The target is a thioredoxin family protein from Bacillaceae: MNDKKSIIYFYTKNNCKLCEDVKQLLQILQMDYQFTIVEQNIYKNDTLLEKYFLHIPVVKAGDMEISAEEISFATLEQFLQEHLT

The starting design is a nanobody: QVQLVESGGGLVQAGGSLTLSCVASGRTDGIENEGWFRQAPGKEREFVAAIEWIEGRTNYADSVKGRFTISRDDAKNTVYLQMNSLKPEETAVYYCAALAFYLIGGKLRPPPYWGQGTQVTVSS

The two are predicted to dock like this:
């Protein structure tokens, strides 16, 4: 029961259909990989906004990030395989 | 494809004002984030101001709060940066940037779009 679990940060904004699509991909991948999604709205934090304004949605595992222009189901799965654990 | 064209740069005395414009053309219906960045000689590009189209939220770098205002005219696909009380250290090339939220070719969104930049020179 204490075999938890990498944290995946997910940087988004409100009313973002693209962000919802990436979240759905992450939720599908949770069926095969163990991680917790921590969703953060960048418009609620000036530091996050400055960093991610041009990149959202962004998925972060540890120090590694993948942004939406790179994300597909396959690339997101590969990203998780490489950076979880 | 989106094209961004900045205008309104020039020479102004310290304490003066300028308004920058960024006109978007092409497939603009998916743009939801726009902002201004600037790059002074020998320095890295830095964030200045942002506007989010759906909820109308704005944010500013601490160094410009209270002096700069970002705004948008939907009918003209134009974002403005009103710059008041300009300081010599704000001399820089100012860039407009935009992020579109639509799919291209199986990807979830395109990379950010950038304008060519407009020079702002603030003389002391």
């Amino acid at each position: 029961m204490n075999d938890k679990k990498s944290i995946i940060y997910f940087y988004t904004k409100n009313n973002c259909k693209l962000c919802e699509d990436v979240k759905q991909l992450l939720q599908i991948l949770q069926m095969d990989y163990q991680f917790t999604i921590v969703e953060q709205n960048i418009y609620k934090n000036d530091t996050l906004l400055e960093k991610y304004f041009l990149h959202i949605p962004v998925v972060k595992a540890g120090d590694m990030e993948i942004s939406a222009e790179e994300i597909s189901f396959a690339t997101l799965e590969q990203f998780l395989q490489e950076h979880l654990t | 494809q989106v094209q961004l064209v900045e205008s309104g740069g020039g020479l102004v005395q310290a304490g003066g004002s300028l308004t920058l414009s960024c006109v978007a053309s092409g497939r603009t219906d998916g743009i939801e984030n726009e902002g201004w960045f600037r790059q002074a000689p020998g320095k890295e590009r830095e964030f200045v101001a942002a506007i989010e189209w759906i909820e109308g939220r704005t944010n500013y770098a601490d160094s410009v709060k209270g002096r700069f205002t970002i705004s948008r005219d939907d009918a003209k696909n134009t974002v403005y940066l009103q710059m008041n009380s300009l300081k010599p250290e704000e001399t820089a090339v100012y860039y407009c940037a935009a992020l579109a939220f639509y799919l291209i070719g199986g990807k979830l969104r395109p990379p950010p779009y950038w304008g060519q930049g407009t020079q702002v020179t603030v003389s002391s």

Numbering runs sequentially along each chain, without an antibody scheme. Every structure and outcome here comes from computation, and none has been measured.

The nanobody sits against several target loops and helices. Its CDR1 and CDR2 loops meet target Lys13, Asn15, Tyr43 and Phe53, while CDR3 reaches target Leu18, Leu54, Ile56 and Glu69. The framework helps too, packing against target Phe53 and Leu54.

What happens when L99F, F101V and L108F reshuffle the hydrophobic side chains of CDR3? Binder Leu99 packs on target Leu54, Phe101 on target Lys13, Cys16, Leu18 and Ile56, and Leu108 on target Leu18 and Ile71. The variant ranks lower, with no reliable pose. Staying hydrophobic may not be enough when shapes change.

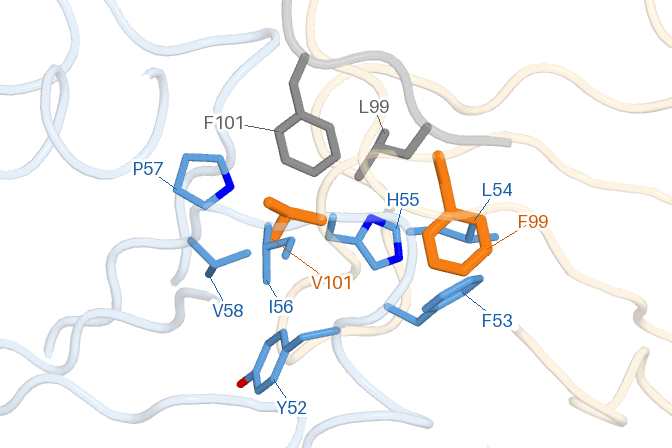
F101V and L99F, laid onto the earlier pose near target Leu54 and Ile56, with old side chains gray, new ones orange and target residues blue. Here and below, any dashes link polar atoms that lie close in one sampled model; the discussion ignores those that don't recur across predictions.

How do A50D, R109F and P111A fare? Binder Ala50 rests on target Phe53 and Pro111 on target Glu69, while Arg109 forms a salt bridge with Glu69 and hydrogen bonds to the target backbone at His55 and Ile56. The trio is predicted to weaken binding, and its placement is uncertain. Phenylalanine cannot replace those polar bonds, and aspartate may sit poorly against a ring.

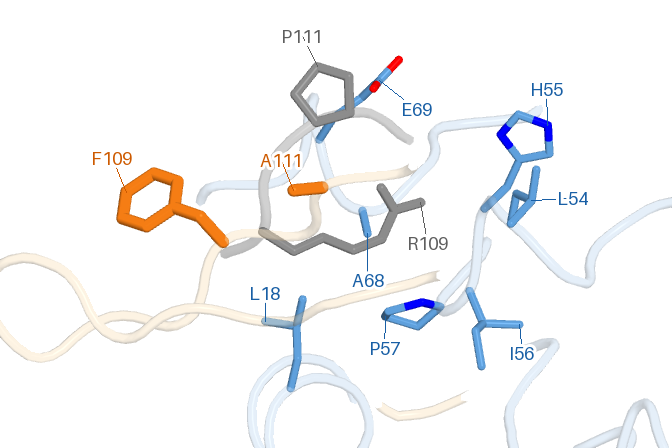
R109F and P111A near target His55, Ile56 and Glu69.

What about I51F, L99E and P110K? Binder Leu99 lies against target Leu54, while Ile51 only grazes target Tyr43 and Pro110 target Glu69. This design comes out behind in the prediction and has no dependable pose. Burying a charge against leucine is one plausible cost.

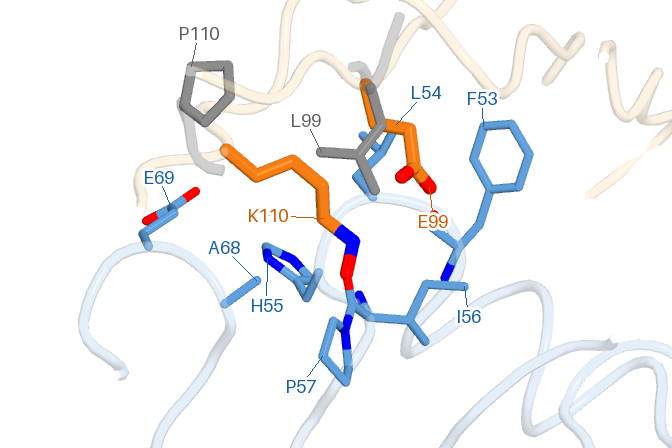
L99E and P110K near target Leu54 and Glu69.

Where do G35E, F101Y and L108I lead? Binder Gly35 brushes target Phe53, and Phe101 and Leu108 both cover target Leu18. Affinity is expected to fall, and the model cannot place the nanobody confidently. Glutamate may crowd a spot that glycine fits, though the changes cannot be separated.

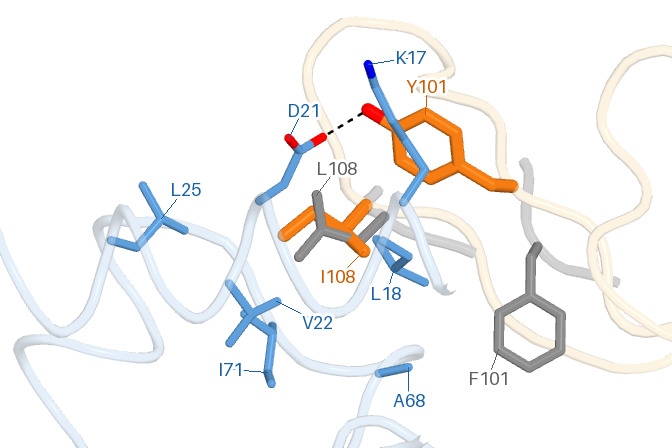
F101Y and L108I near target Leu18 and Ile71.

What do the smaller side chains of E32D, N59S and F101D do? Binder Glu32 pairs with target Lys13, Asn59 touches target Asp46 and Leu49, and Phe101 packs around target Cys16 and Leu18. The ranking is about level, so the starting design stays. Asp32 and Ser59 keep their predecessors' contacts. Asp101 still touches Cys16 and hydrogen bonds to the target backbone at Lys17 and Leu18, perhaps offsetting the lost ring.

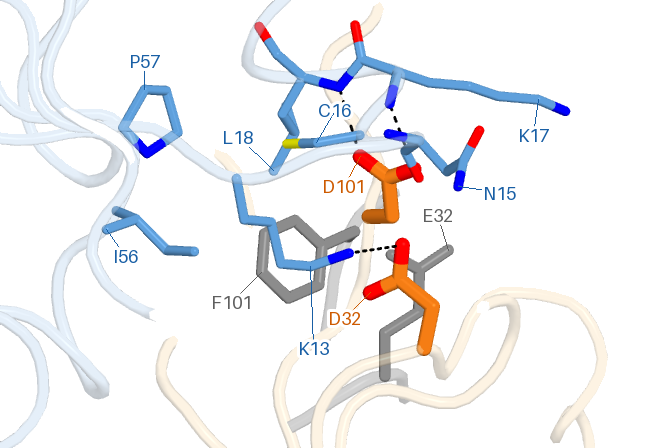
F101D and E32D near target Lys13, Cys16, Lys17 and Leu18.

What does N33R do alone? In CDR1, Asn33 packs on target Lys13 and Phe53 and hydrogen bonds to target Tyr43 and the Phe53 backbone. The change is predicted to weaken binding and leaves the pose unresolved. Arginine may be too long here, and it brings positive charge near Lys13.

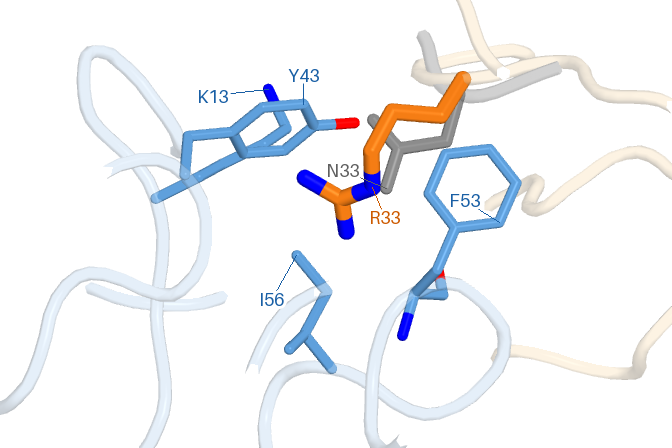
N33R, laid onto the earlier pose near target Lys13, Tyr43 and Phe53.

How much does L103S matter, given that Leu103 in CDR3 only skims target Leu18? It ranks higher and becomes the best design so far. Ser103 makes no lasting target contact, and binder Asn33 stops packing on target Lys13, so the contacts do not explain the gain.

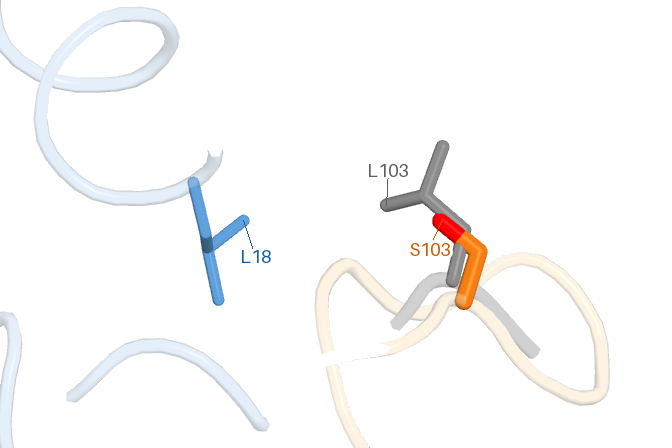
L103S beside target Leu18.

With Ser103 in place, what follows from L99R, R109V and P112T? Binder Leu99 and Pro112 both pack on target Leu54, and Arg109 bonds to target Glu69 and the target backbone. The variant falls far behind in the prediction, without a trustworthy pose. More polar groups around Leu54 and the loss of arginine's bonds could each contribute.

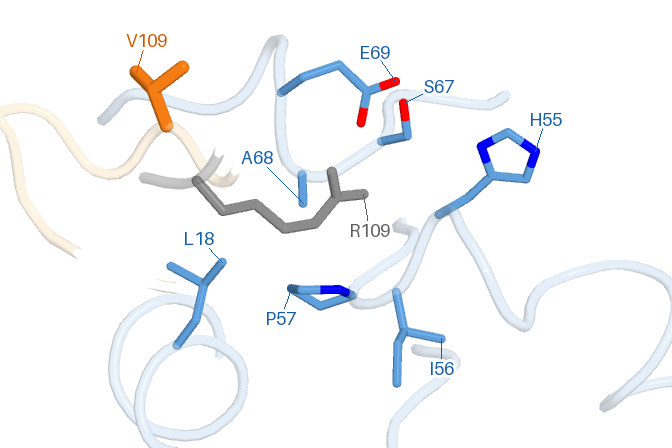
R109V near target His55, Ile56 and Glu69.

How does the design take N33H, W53I and P112A? Binder Asn33 bonds to target Tyr43 and Phe53, Trp53 has no steady partner, and Pro112 touches target Leu54. Predicted binding is much weaker. No convincing pose emerges, so the contacts offer no explanation.

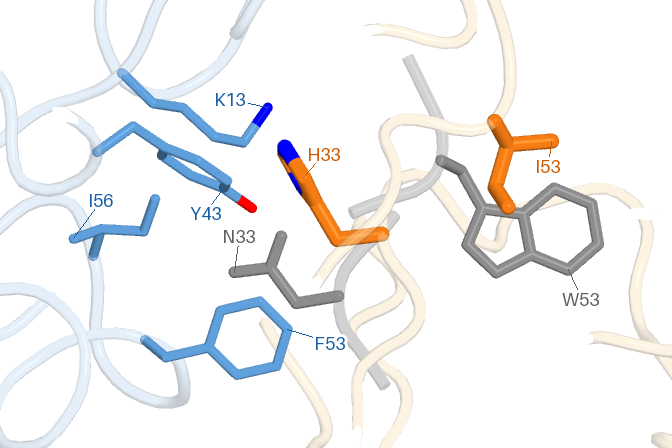
N33H and W53I near target Lys13, Tyr43 and Phe53.

What if N33H comes with R57S and P111S instead? Besides Asn33's bonds, this involves binder Arg57, which packs on target Tyr43, and Pro111, now only brushing target Glu69. The design ranks far higher, and all three changes carry forward. The pose shifts, and His33 keeps asparagine's hydrogen bonds while packing on target Lys13, Tyr43 and Phe53. Ser57 hardly reaches the target, and Ser111 has no stable contact. Binder Ala50 gains Tyr43, and binder Phe47 gains a backbone hydrogen bond to target Glu50. The smaller residue at 57 may allow this seating, but the credit is shared.

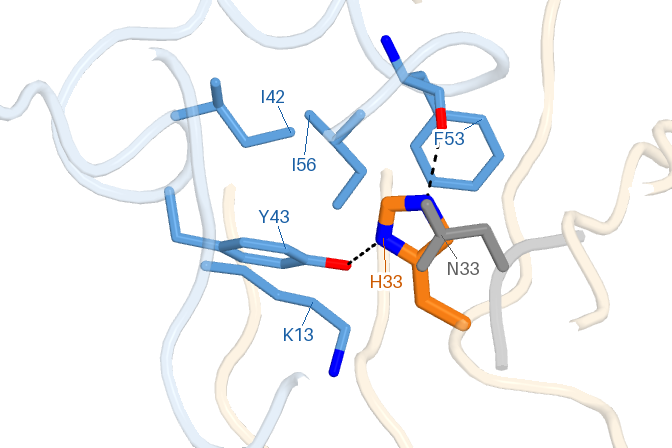
N33H among target Lys13, Tyr43 and Phe53.

What do I51T, E52K and S57K bring to CDR2? Binder Ile51 and Ser57 graze target Tyr43, while Glu52 packs on it and forms a salt bridge with target Lys13. The set is expected to reduce affinity sharply, and no clear pose remains. Lysine at 52 probably turns attraction into repulsion.

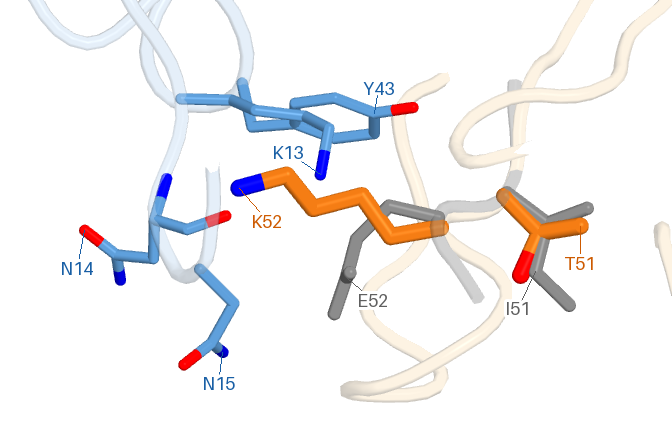
E52K and I51T, laid onto the earlier pose near target Lys13 and Tyr43.

What comes of E34N, S57N and L99I? Binder Glu34 and Ser57 lightly touch target Phe53 and Tyr43 respectively, and Leu99 now spans target Leu54 and Ile56. This variant ranks far lower. Asn34 and Asn57 stay marginal, Ile99 keeps Leu54 but loses Ile56, and binder Glu52 loses its salt bridge to target Lys13. Those losses may account for the drop.

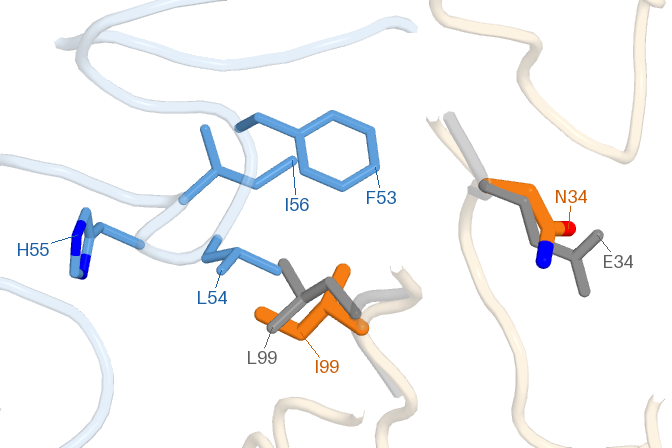
L99I and E34N near target Phe53, Leu54 and Ile56.

How do W53I, S103L and P112A play out? Binder Trp53 and Ser103 have no steady target contact, and Pro112 packs on target Leu54. The combination is predicted to strengthen binding and becomes the best design so far, undoing L103S. Ile53 and Leu103 also lack steady contacts, Ala112 keeps Leu54, and binder Pro110 gains target Leu18, perhaps through a small adjustment of CDR3. W53I and P112A ranked poorly earlier alongside N33H, so their effect seems to depend on the surrounding sequence.

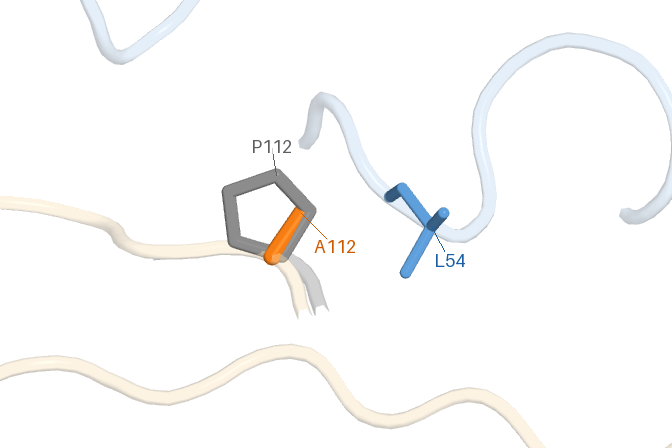
P112A beside target Leu54.

What does G35N do, where the binder's glycine just brushes target Phe53? It comes out far behind in the prediction, with no settled pose. Glutamate here was also part of a lower-ranked variant, suggesting little room for a side chain.

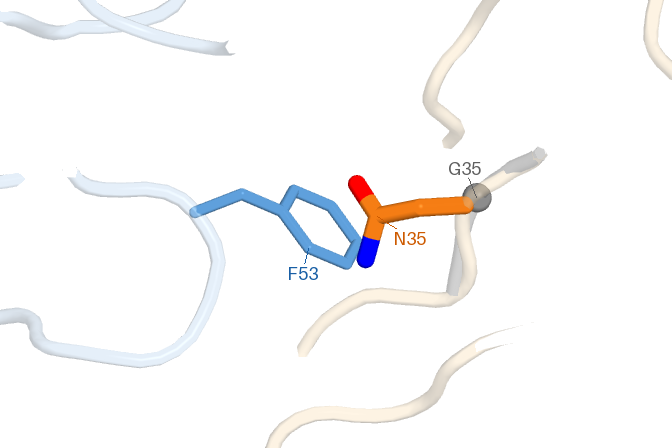
G35N, laid onto the earlier pose beside target Phe53.

What happens when H33N restores the original residue? Binder His33 packs on target Lys13, Tyr43 and Phe53 and hydrogen bonds to the latter two. The reversal ranks far lower, which isolates histidine's value in this design. Asn33 keeps the same contacts, so these alone do not explain it. Elsewhere, binder Phe47 loses its bond to target Glu50, and Pro110 leaves target Leu18. The ring may fill the site better and steady the pose.

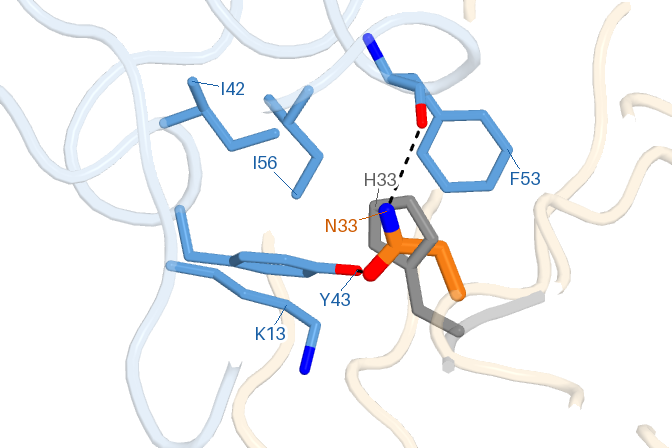
H33N among target Lys13, Tyr43 and Phe53.

What is the effect of E32K, T58D and F101W? Binder Glu32 pairs with target Lys13, Thr58 skims target Tyr43, and Phe101 rests on target Cys16 and Leu18. Expected affinity drops steeply, and the pose is in doubt. Lysine probably repels Lys13, and tryptophan may be too bulky.

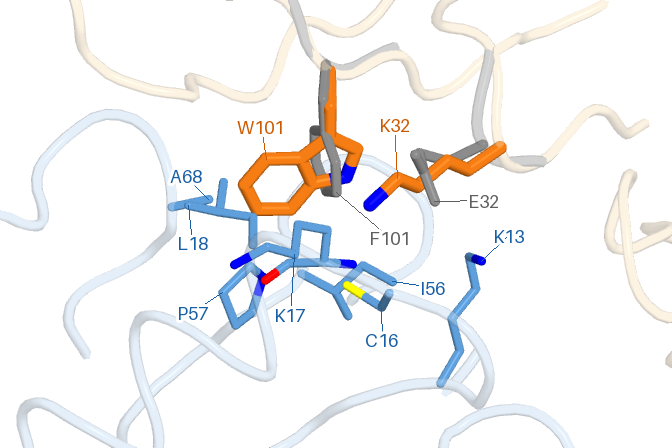
F101W and E32K, laid onto the earlier pose near target Lys13, Cys16 and Leu18.

And the conservative E52D, I54V and A112V? Binder Glu52 holds target Lys13 and Tyr43, Ile54 packs on target Asn15, and Ala112 on target Leu54. The variant ranks lower. Asp52 and Val112 preserve their contacts, but Val54 scarcely reaches Asn15, and binder Phe47 loses its packing on target Asp46 and its bond to target Glu50. The fit may have loosened.

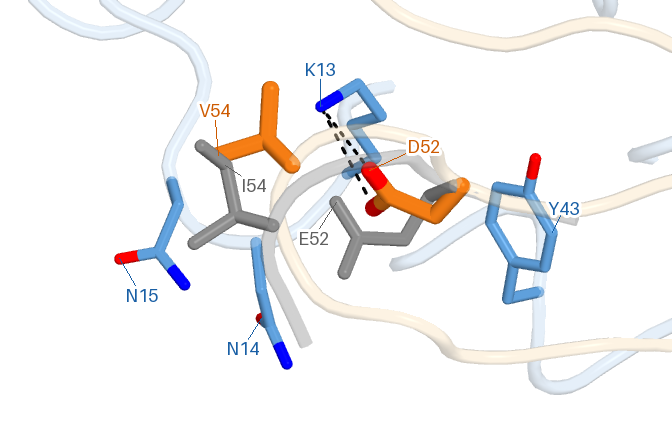
E52D and I54V near target Lys13, Asn15 and Tyr43.

The best design overall carries N33H, W53I, R57S, P111S and P112A, ranks far above the start, and has a confidently predicted interface: QVQLVESGGGLVQAGGSLTLSCVASGRTDGIEHEGWFRQAPGKEREFVAAIEIIEGSTNYADSVKGRFTISRDDAKNTVYLQMNSLKPEETAVYYCAALAFYLIGGKLRPSAYWGQGTQVTVSS

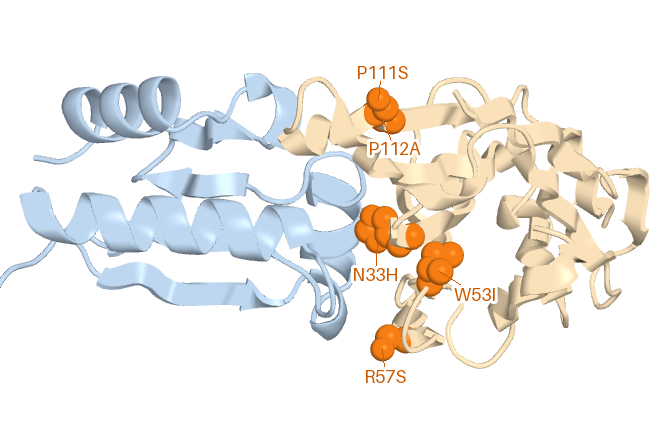
The final complex, with the target pale blue, the binder pale orange and side chains that differ from the start as orange spheres.

The predictions favor histidine at binder position 33, packed among target Lys13, Tyr43 and Phe53, with acidic Glu32 and Glu52 nearby to pair with Lys13. Around target Phe53 they favor small binder residues, Gly35 and Ala50. Target Leu54 suits a nonpolar cover of binder Ala97, Leu99, Ala112 and Trp114, and target Leu18 is covered by binder Phe101, Leu108 and Pro110, although aspartate at 101 was tolerated in one combination. Binder Ile54 against target Asn15 and Phe47 against target Glu50 support the edges.

The predictions disfavor positive charge facing target Lys13, charge against target Leu54, added bulk at binder position 35 and replacements for Leu99. Most of these lessons come from grouped changes, so the firmest preferences are the ones tested alone: histidine at 33 and glycine at 35.